User: The target is an ANTAR domain-containing protein from Geodermatophilaceae.

Target sequence: MESSKRWVVTSDGHRDLAQVAADLTVRGFTTEQLLDQIGVVIGTAPDDALGRLRKVSGVADVSPETQIDIGPPDAPTTW

Starting nanobody, numbered sequentially: QVQLVESGGGVVQAGGSLRLSCAASGSSFLMYVVAWYRQAPGNVRRLVAAILVRFGIINYEDSVRGRFTISRDNAENTVSLQMNSLKPEDTAIYYCNVKDTSLPMSENPDSWGQGTQVTVSS

Computed backbone of the complex, before any changes:
């Protein structure tokens, strides 16, 4: 809880996002935002859950929310 | 508390282009998901395109992919939808929608613009 960071979880688009979020919760993720419009779940988890979160079926990427990219809107977010 | 102003709608012939803009008042839009929806007569409002501004993550509905481009304007709380190769089936009221991702889900109501009419004549 206290060491948790906010993470941006990007779905691969093949599963219902709510189901992906439910599976993340089982593995230590607390969902704060479920952004169906772009296939993203934002929430918190301890750093040691990261490997488990990345293995959830339907997850394409798990990245720290604290990184900010202020480049052009057309540029993909980089980590 | 976010107020949205849409602009850029109008009448255009098939094959033409329009650029819609959505301006938001308030906090930095970097924490927003900004989306365009459209509603044709007798139909439900459907997503057209969305951008998570902070990360540049973009989604397009399949029927507009390659023809429409969502982008943000530098230094402004605006997001634009460039609509190229317009078809009569693109005729609809286009609505801007924002969701503030800095707020918890339970405190994050959607904000909608009033809509702008796009009419594509054949």
């Amino acid at each position: 809880m206290e060491s948790s960071k906010r993470w941006v979880v990007t779905s691969d688009g093949h599963r219902d996002l709510a189901q992906v979020a439910a599976d993340l919760t089982v593995r230590g993720f607390t969902t704060e935002q479920l952004l169906d419009q772009i296939g993203v779940v934002i929430g918190t988890a301890p750093d040691d859950a990261l490997g488990r979160l990345r293995k959830v079926s339907g997850v394409a990427d798990v990245s720290p929310e604290t990184q900010i990219d202020i480049g052009p809107p057309d540029a993909p977010t980089t980590w | 508390q976010v107020q949205l102003v849409e602009s850029g709608g109008g009448v255009v012939q098939a094959g033409g282009s329009l650029r819609l803009s959505c301006a938001a008042s308030g906090s930095s839009f970097l924490m927003y998901v900004v989306a365009w929806y459209r509603q044709a007569p007798g139909n439900v409002r459907r997503l057209v395109a969305a951008i998570l501004v902070r990360f540049g993550i973009i989604n397009y509905e399949d029927s507009v992919r390659g023809r429409f481009t969502i982008s943000r304007d530098n230094a402004e709380n605006t997001v634009s939808l460039q609509m190229n190769s317009l078809k009569p089936e693109d005729t609809a009221i286009y609505y801007c929608n924002v969701k503030d991702t800095s707020l918890p889900m339970s405190e994050n109501p959607d904000s909608w613009g009033q809509g702008t009419q796009v009419t594509v004549s054949s």

Reply: The structures and the effect of each swap are computer predictions, not measurements.

User: What do A50S, L52F and D100P do to the nanobody?

Reply: Together they are predicted to diminish binding. Originally A50 packs against target Q37, L52 against target I38 and V40, and D100 grazes target Q33. The variant has no reliable pose, so the cause is unclear.

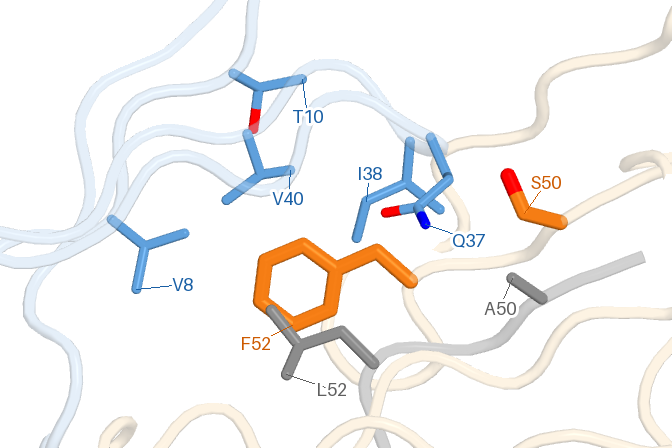
L52F and A50S near target Q37, I38 and V40, with old side chains gray, new ones orange and target residues blue. Here and below, any dashes link polar atoms that lie close in one sampled model; a bond that most other predictions lack is treated as absent in the text.

User: What about I51V with F55V?

Reply: Predicted affinity is about unchanged. The pose shifts: position 55 gives up packing on target V8 and E65, while V51 meets target W79 and L52 reaches target L35. The gains may offset the losses.

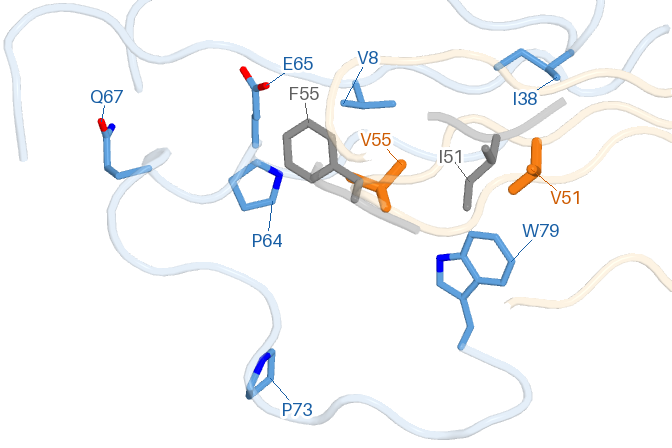
F55V and I51V with target V8, I38, E65 and W79.

User: And V33K, G56D and N97I?

Reply: This variant is predicted to bind more weakly, and its placement is uncertain. In the baseline, V33 packs against target L35, Q37 and I38, N97 hydrogen-bonds to that Q37, and G56 has no steady partner. Burying a charge or losing the hydrogen bond could each be costly.

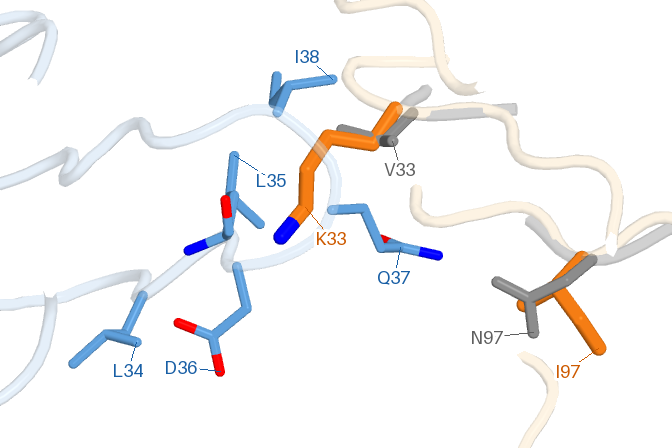
V33K and N97I on the earlier pose, near target L35, Q37 and I38.

User: How do I51W, L52K and N59D fare?

Reply: Predicted affinity decreases, and no dependable pose emerges. I51 only brushes target I38, but L52 and N59 both pack on it, and N59 hydrogen-bonds to the backbone of target Q37. Charges may sit poorly there, though tryptophan's bulk could also matter.

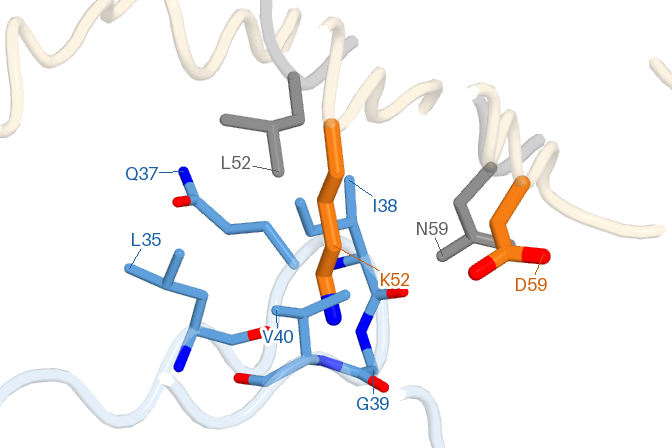
L52K and N59D on the earlier pose, near target Q37, I38 and V40.

User: What happens with F55Y and N108S?

Reply: Predicted binding holds roughly steady. Tyrosine packs on target V8 and E65 as phenylalanine does. The shorter serine loses N108's hydrogen bond to target Q33, which suggests that bond is dispensable here.

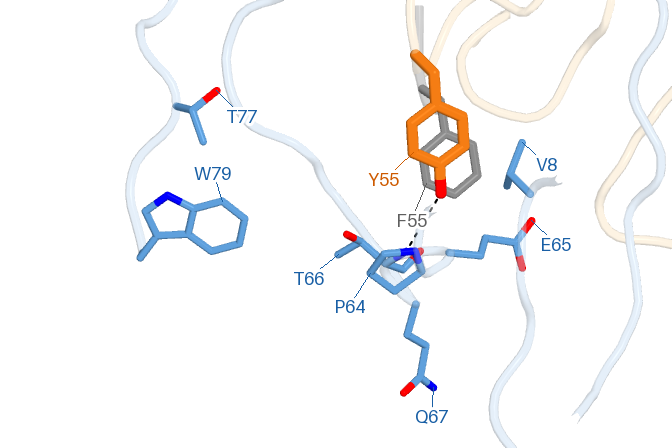
F55Y beside target V8 and E65.

User: And M31R with N59I?

Reply: The pair is predicted to diminish binding, leaving the pose unresolved. M31, in CDR1, only skims target E65. Isoleucine cannot make N59's side-chain hydrogen bond to the backbone of target Q37, a plausible but unisolated cause.

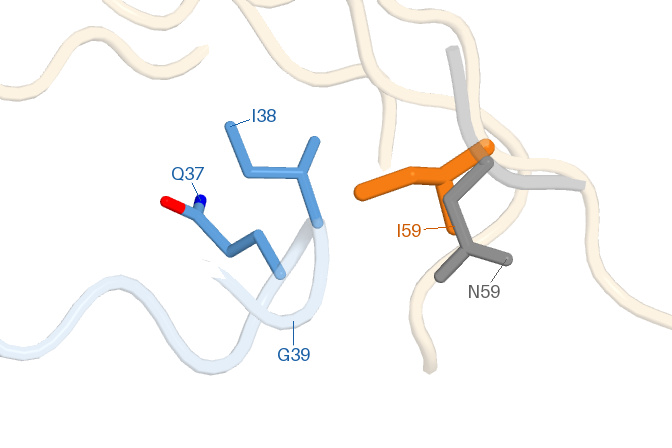
N59I on the earlier pose, near target Q37 and I38.

User: What do F55L and K99R do?

Reply: They are predicted to boost binding, and become the baseline. In a shifted pose, L55 lightly touches target V8, E65 and I68, while R99 trades lysine's packing on target L35 for glancing contact with target L34, D36 and Q37. These lighter contacts don't explain the gain.

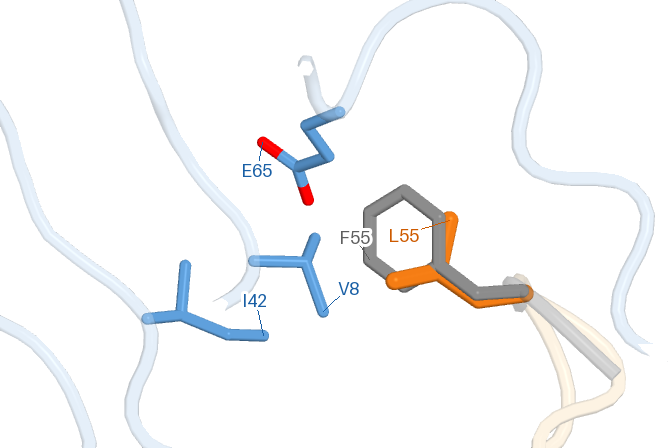
F55L near target V8, I42 and E65, with the old binder laid onto the new pose.

User: From there, what about I51M and L55V?

Reply: Predicted affinity decreases, with no trustworthy pose. I51 has only faint contact with target I38, and L55 with target V8, E65 and I68. Valine at 55 is tolerated in round two, so methionine or the changed surroundings may be responsible.

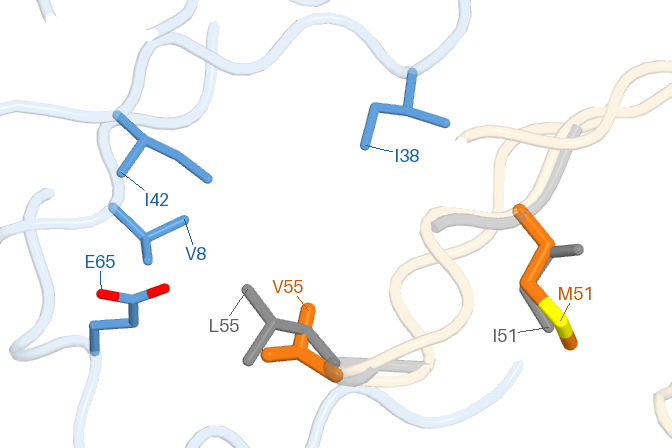
L55V and I51M on the earlier pose, near target V8, I38 and E65.

User: How about A35N and T101V?

Reply: This design is predicted to bind far more weakly, and cannot be placed reliably. The nanobody's A35 sits at the edge of target Q37, while T101 packs on target Q33 and L35 and hydrogen-bonds to Q33 through its backbone. Asparagine may crowd the former site, or losing threonine's hydroxyl may unsettle CDR3.

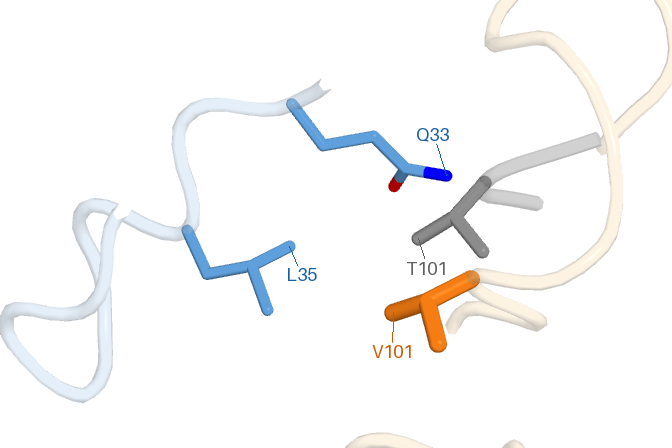
T101V beside target Q33 and L35.

User: And V33H, L52Y and I58M?

Reply: Predicted affinity decreases sharply, and the pose is uncertain. In the baseline, V33 rests on target L35 and Q37, L52 rests on target I38, and I58 has no regular partner. Both rounds that enlarge V33 fare poorly, hinting at limited room, though neither isolates it.

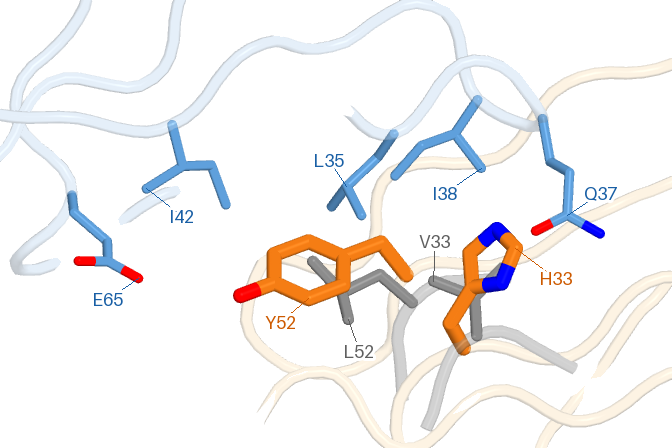
L52Y and V33H on the earlier pose, near target L35, Q37 and I38.

User: What if L52Y comes with N59R and N108Q?

Reply: Predicted binding stays about level. Y52 extends its packing from target I38 to L35 and I42, so tyrosine can fit. Position 59 moves its hydrogen bond from the backbone of target Q37 to that of D36. Q108 gains a hydrogen bond to target Q33, and framework R72 meets target P73. The added contacts bring no net benefit.

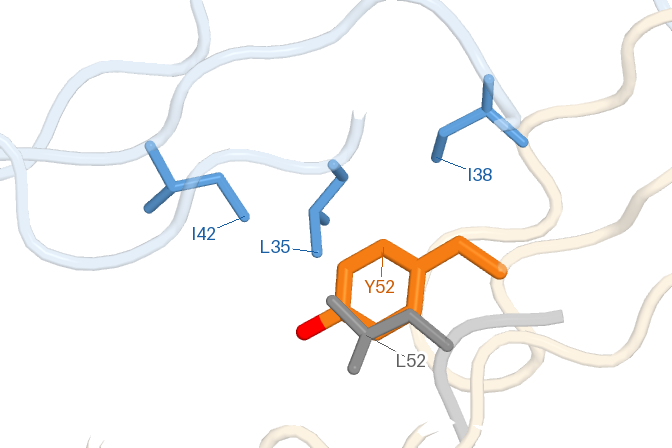
L52Y with target L35, I38 and I42.

User: What about I57L with N108Q?

Reply: Predicted affinity hardly moves. As the pose shifts, position 57 keeps target I38 and exchanges V40 for I68, one hydrophobic partner for another. Position 108 has no steady contact before or after, and CDR3's M105 leaves target Q33 and L34.

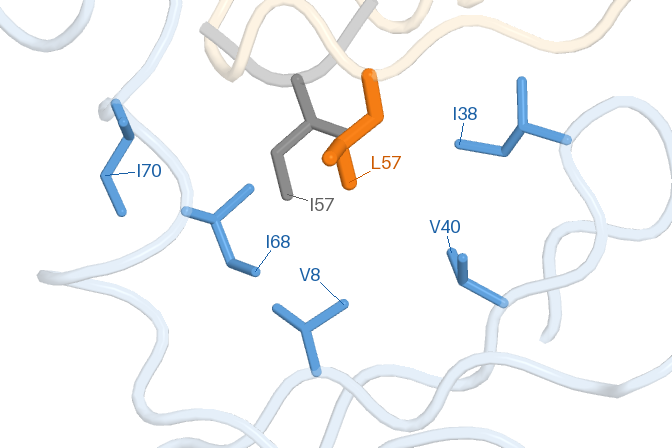
I57L with target I38, V40 and I68.

User: And N59R alone?

Reply: It is predicted to bind more weakly. Arginine still packs on target I38, but hydrogen-bonds to the backbone of target D36 instead of Q37. Round eleven shows the same exchange without a decline, so the longer side chain's value seems to depend on accompanying swaps.

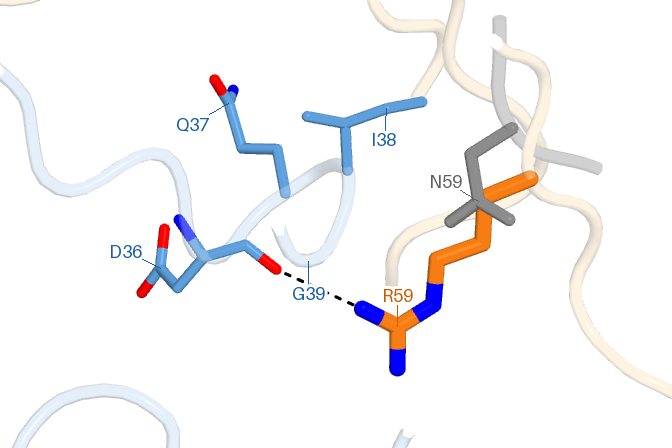
N59R beside target D36, Q37 and I38.

User: What do I51F and L52R do?

Reply: They are predicted to diminish binding greatly, with no credible pose. L52 packs on target I38, which I51 merely brushes. As in round four, a positive charge faces a hydrophobic patch while position 51 grows bulkier, and either could be at fault.

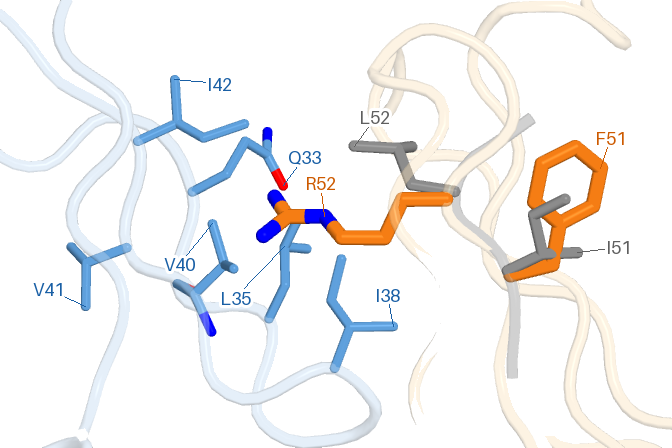
L52R and I51F on the earlier pose, near target L35, I38 and I42.

User: How do R54G and G56K fare?

Reply: Predicted affinity decreases. R54 lies near the like-charged target R6 but forms a salt bridge with target E65. Glycine removes both interactions and, in a shifted pose, makes a backbone hydrogen bond with target D69. Position 56, previously unpartnered, packs on target P72. These contacts may not make up for the bridge.

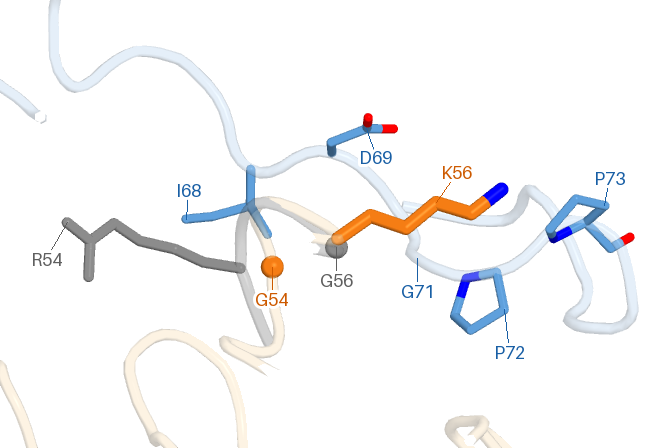
R54G and G56K near target D69 and P72, with the old binder laid onto the new pose.

User: What about L52Y, I57L and N59R together?

Reply: This combination is predicted to bind more tightly and becomes the baseline. The pose shifts, and Y52 leaves target I38 to pack on L35 and I42 and hydrogen-bond to Q33. L57 keeps target V40 but releases I38, where R59 still packs while bonding to the backbones of target D36 and Q37. R99 gains a hydrogen bond to target Q37, while L47 and M105 lose packing. Since N59R alone lowers predicted affinity, these CDR2 swaps probably work jointly.

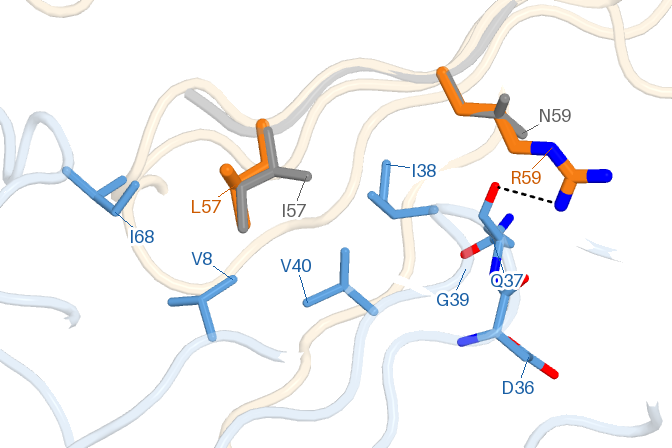
I57L and N59R near target D36, Q37, I38 and V40, with the old binder laid onto the new pose.

User: What does N108Q do on this baseline?

Reply: Predicted affinity increases, so the swap is kept. Asparagine has no steady partner, and the longer glutamine just reaches target Q33, while R99 loses its hydrogen bond to target Q37. The contacts don't account for the improvement.

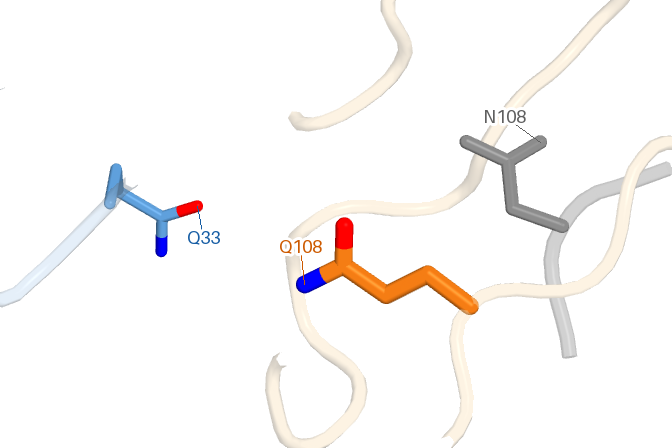
N108Q beside target Q33.

User: And T101N?

Reply: It is predicted to diminish binding. Asparagine still packs on target L35, but the backbone hydrogen bond to target Q33 disappears. Threonine may hold CDR3 in the shape that bond needs.

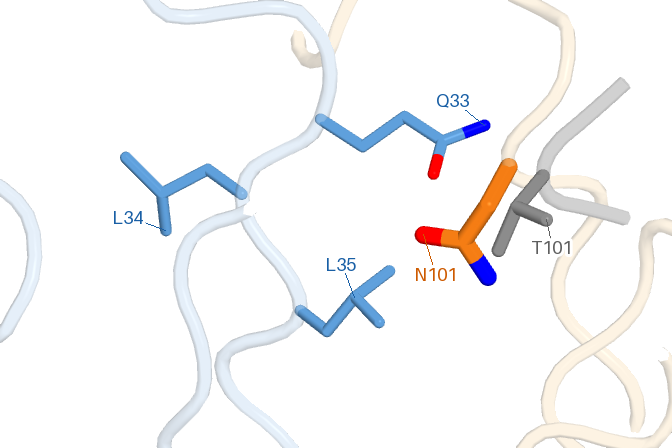
T101N with target Q33, L34 and L35.

User: Which design comes out best overall?

Reply: The one carrying L52Y, F55L, I57L, N59R, K99R and N108Q. It is predicted to bind far more tightly than the start, with moderate confidence in the modelled interface.

Its sequence: QVQLVESGGGVVQAGGSLRLSCAASGSSFLMYVVAWYRQAPGNVRRLVAAIYVRLGLIRYEDSVRGRFTISRDNAENTVSLQMNSLKPEDTAIYYCNVRDTSLPMSEQPDSWGQGTQVTVSS

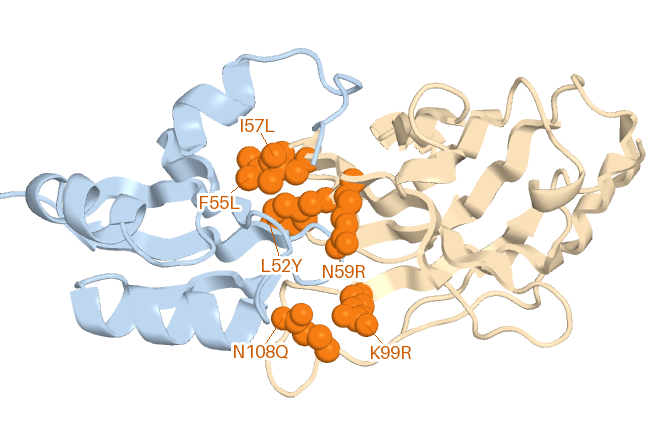
The whole final complex, target pale blue and binder pale orange, with side chains that differ from the start as orange spheres.

User: What does this target want from a binder?

Reply: The predictions favor hydrophobic packing and hydrogen bonds along target Q33 to I42. Target Q37 takes hydrogen bonds from the nanobody's polar Y37 and N97, with small V33 and A50 packed against it. Target L35 and I42 suit an aromatic Y52, while leucines at 55 and 57 cover target E65, V8 and I68.

Arginines serve the acidic residues: R54 pairs with target E65, R99 pairs with target D36, and R59 bonds to that aspartate's backbone while packing on target I38. In CDR3, the predictions favor threonine at 101, against target Q33 and L35, and glutamine at 108 once the CDR2 swaps are in place.

They disfavor N59R alone and T101N. On the weaker evidence of grouped swaps, avoid charge at 52, larger side chains at 33, 35 and 51, and losing N97 or R54.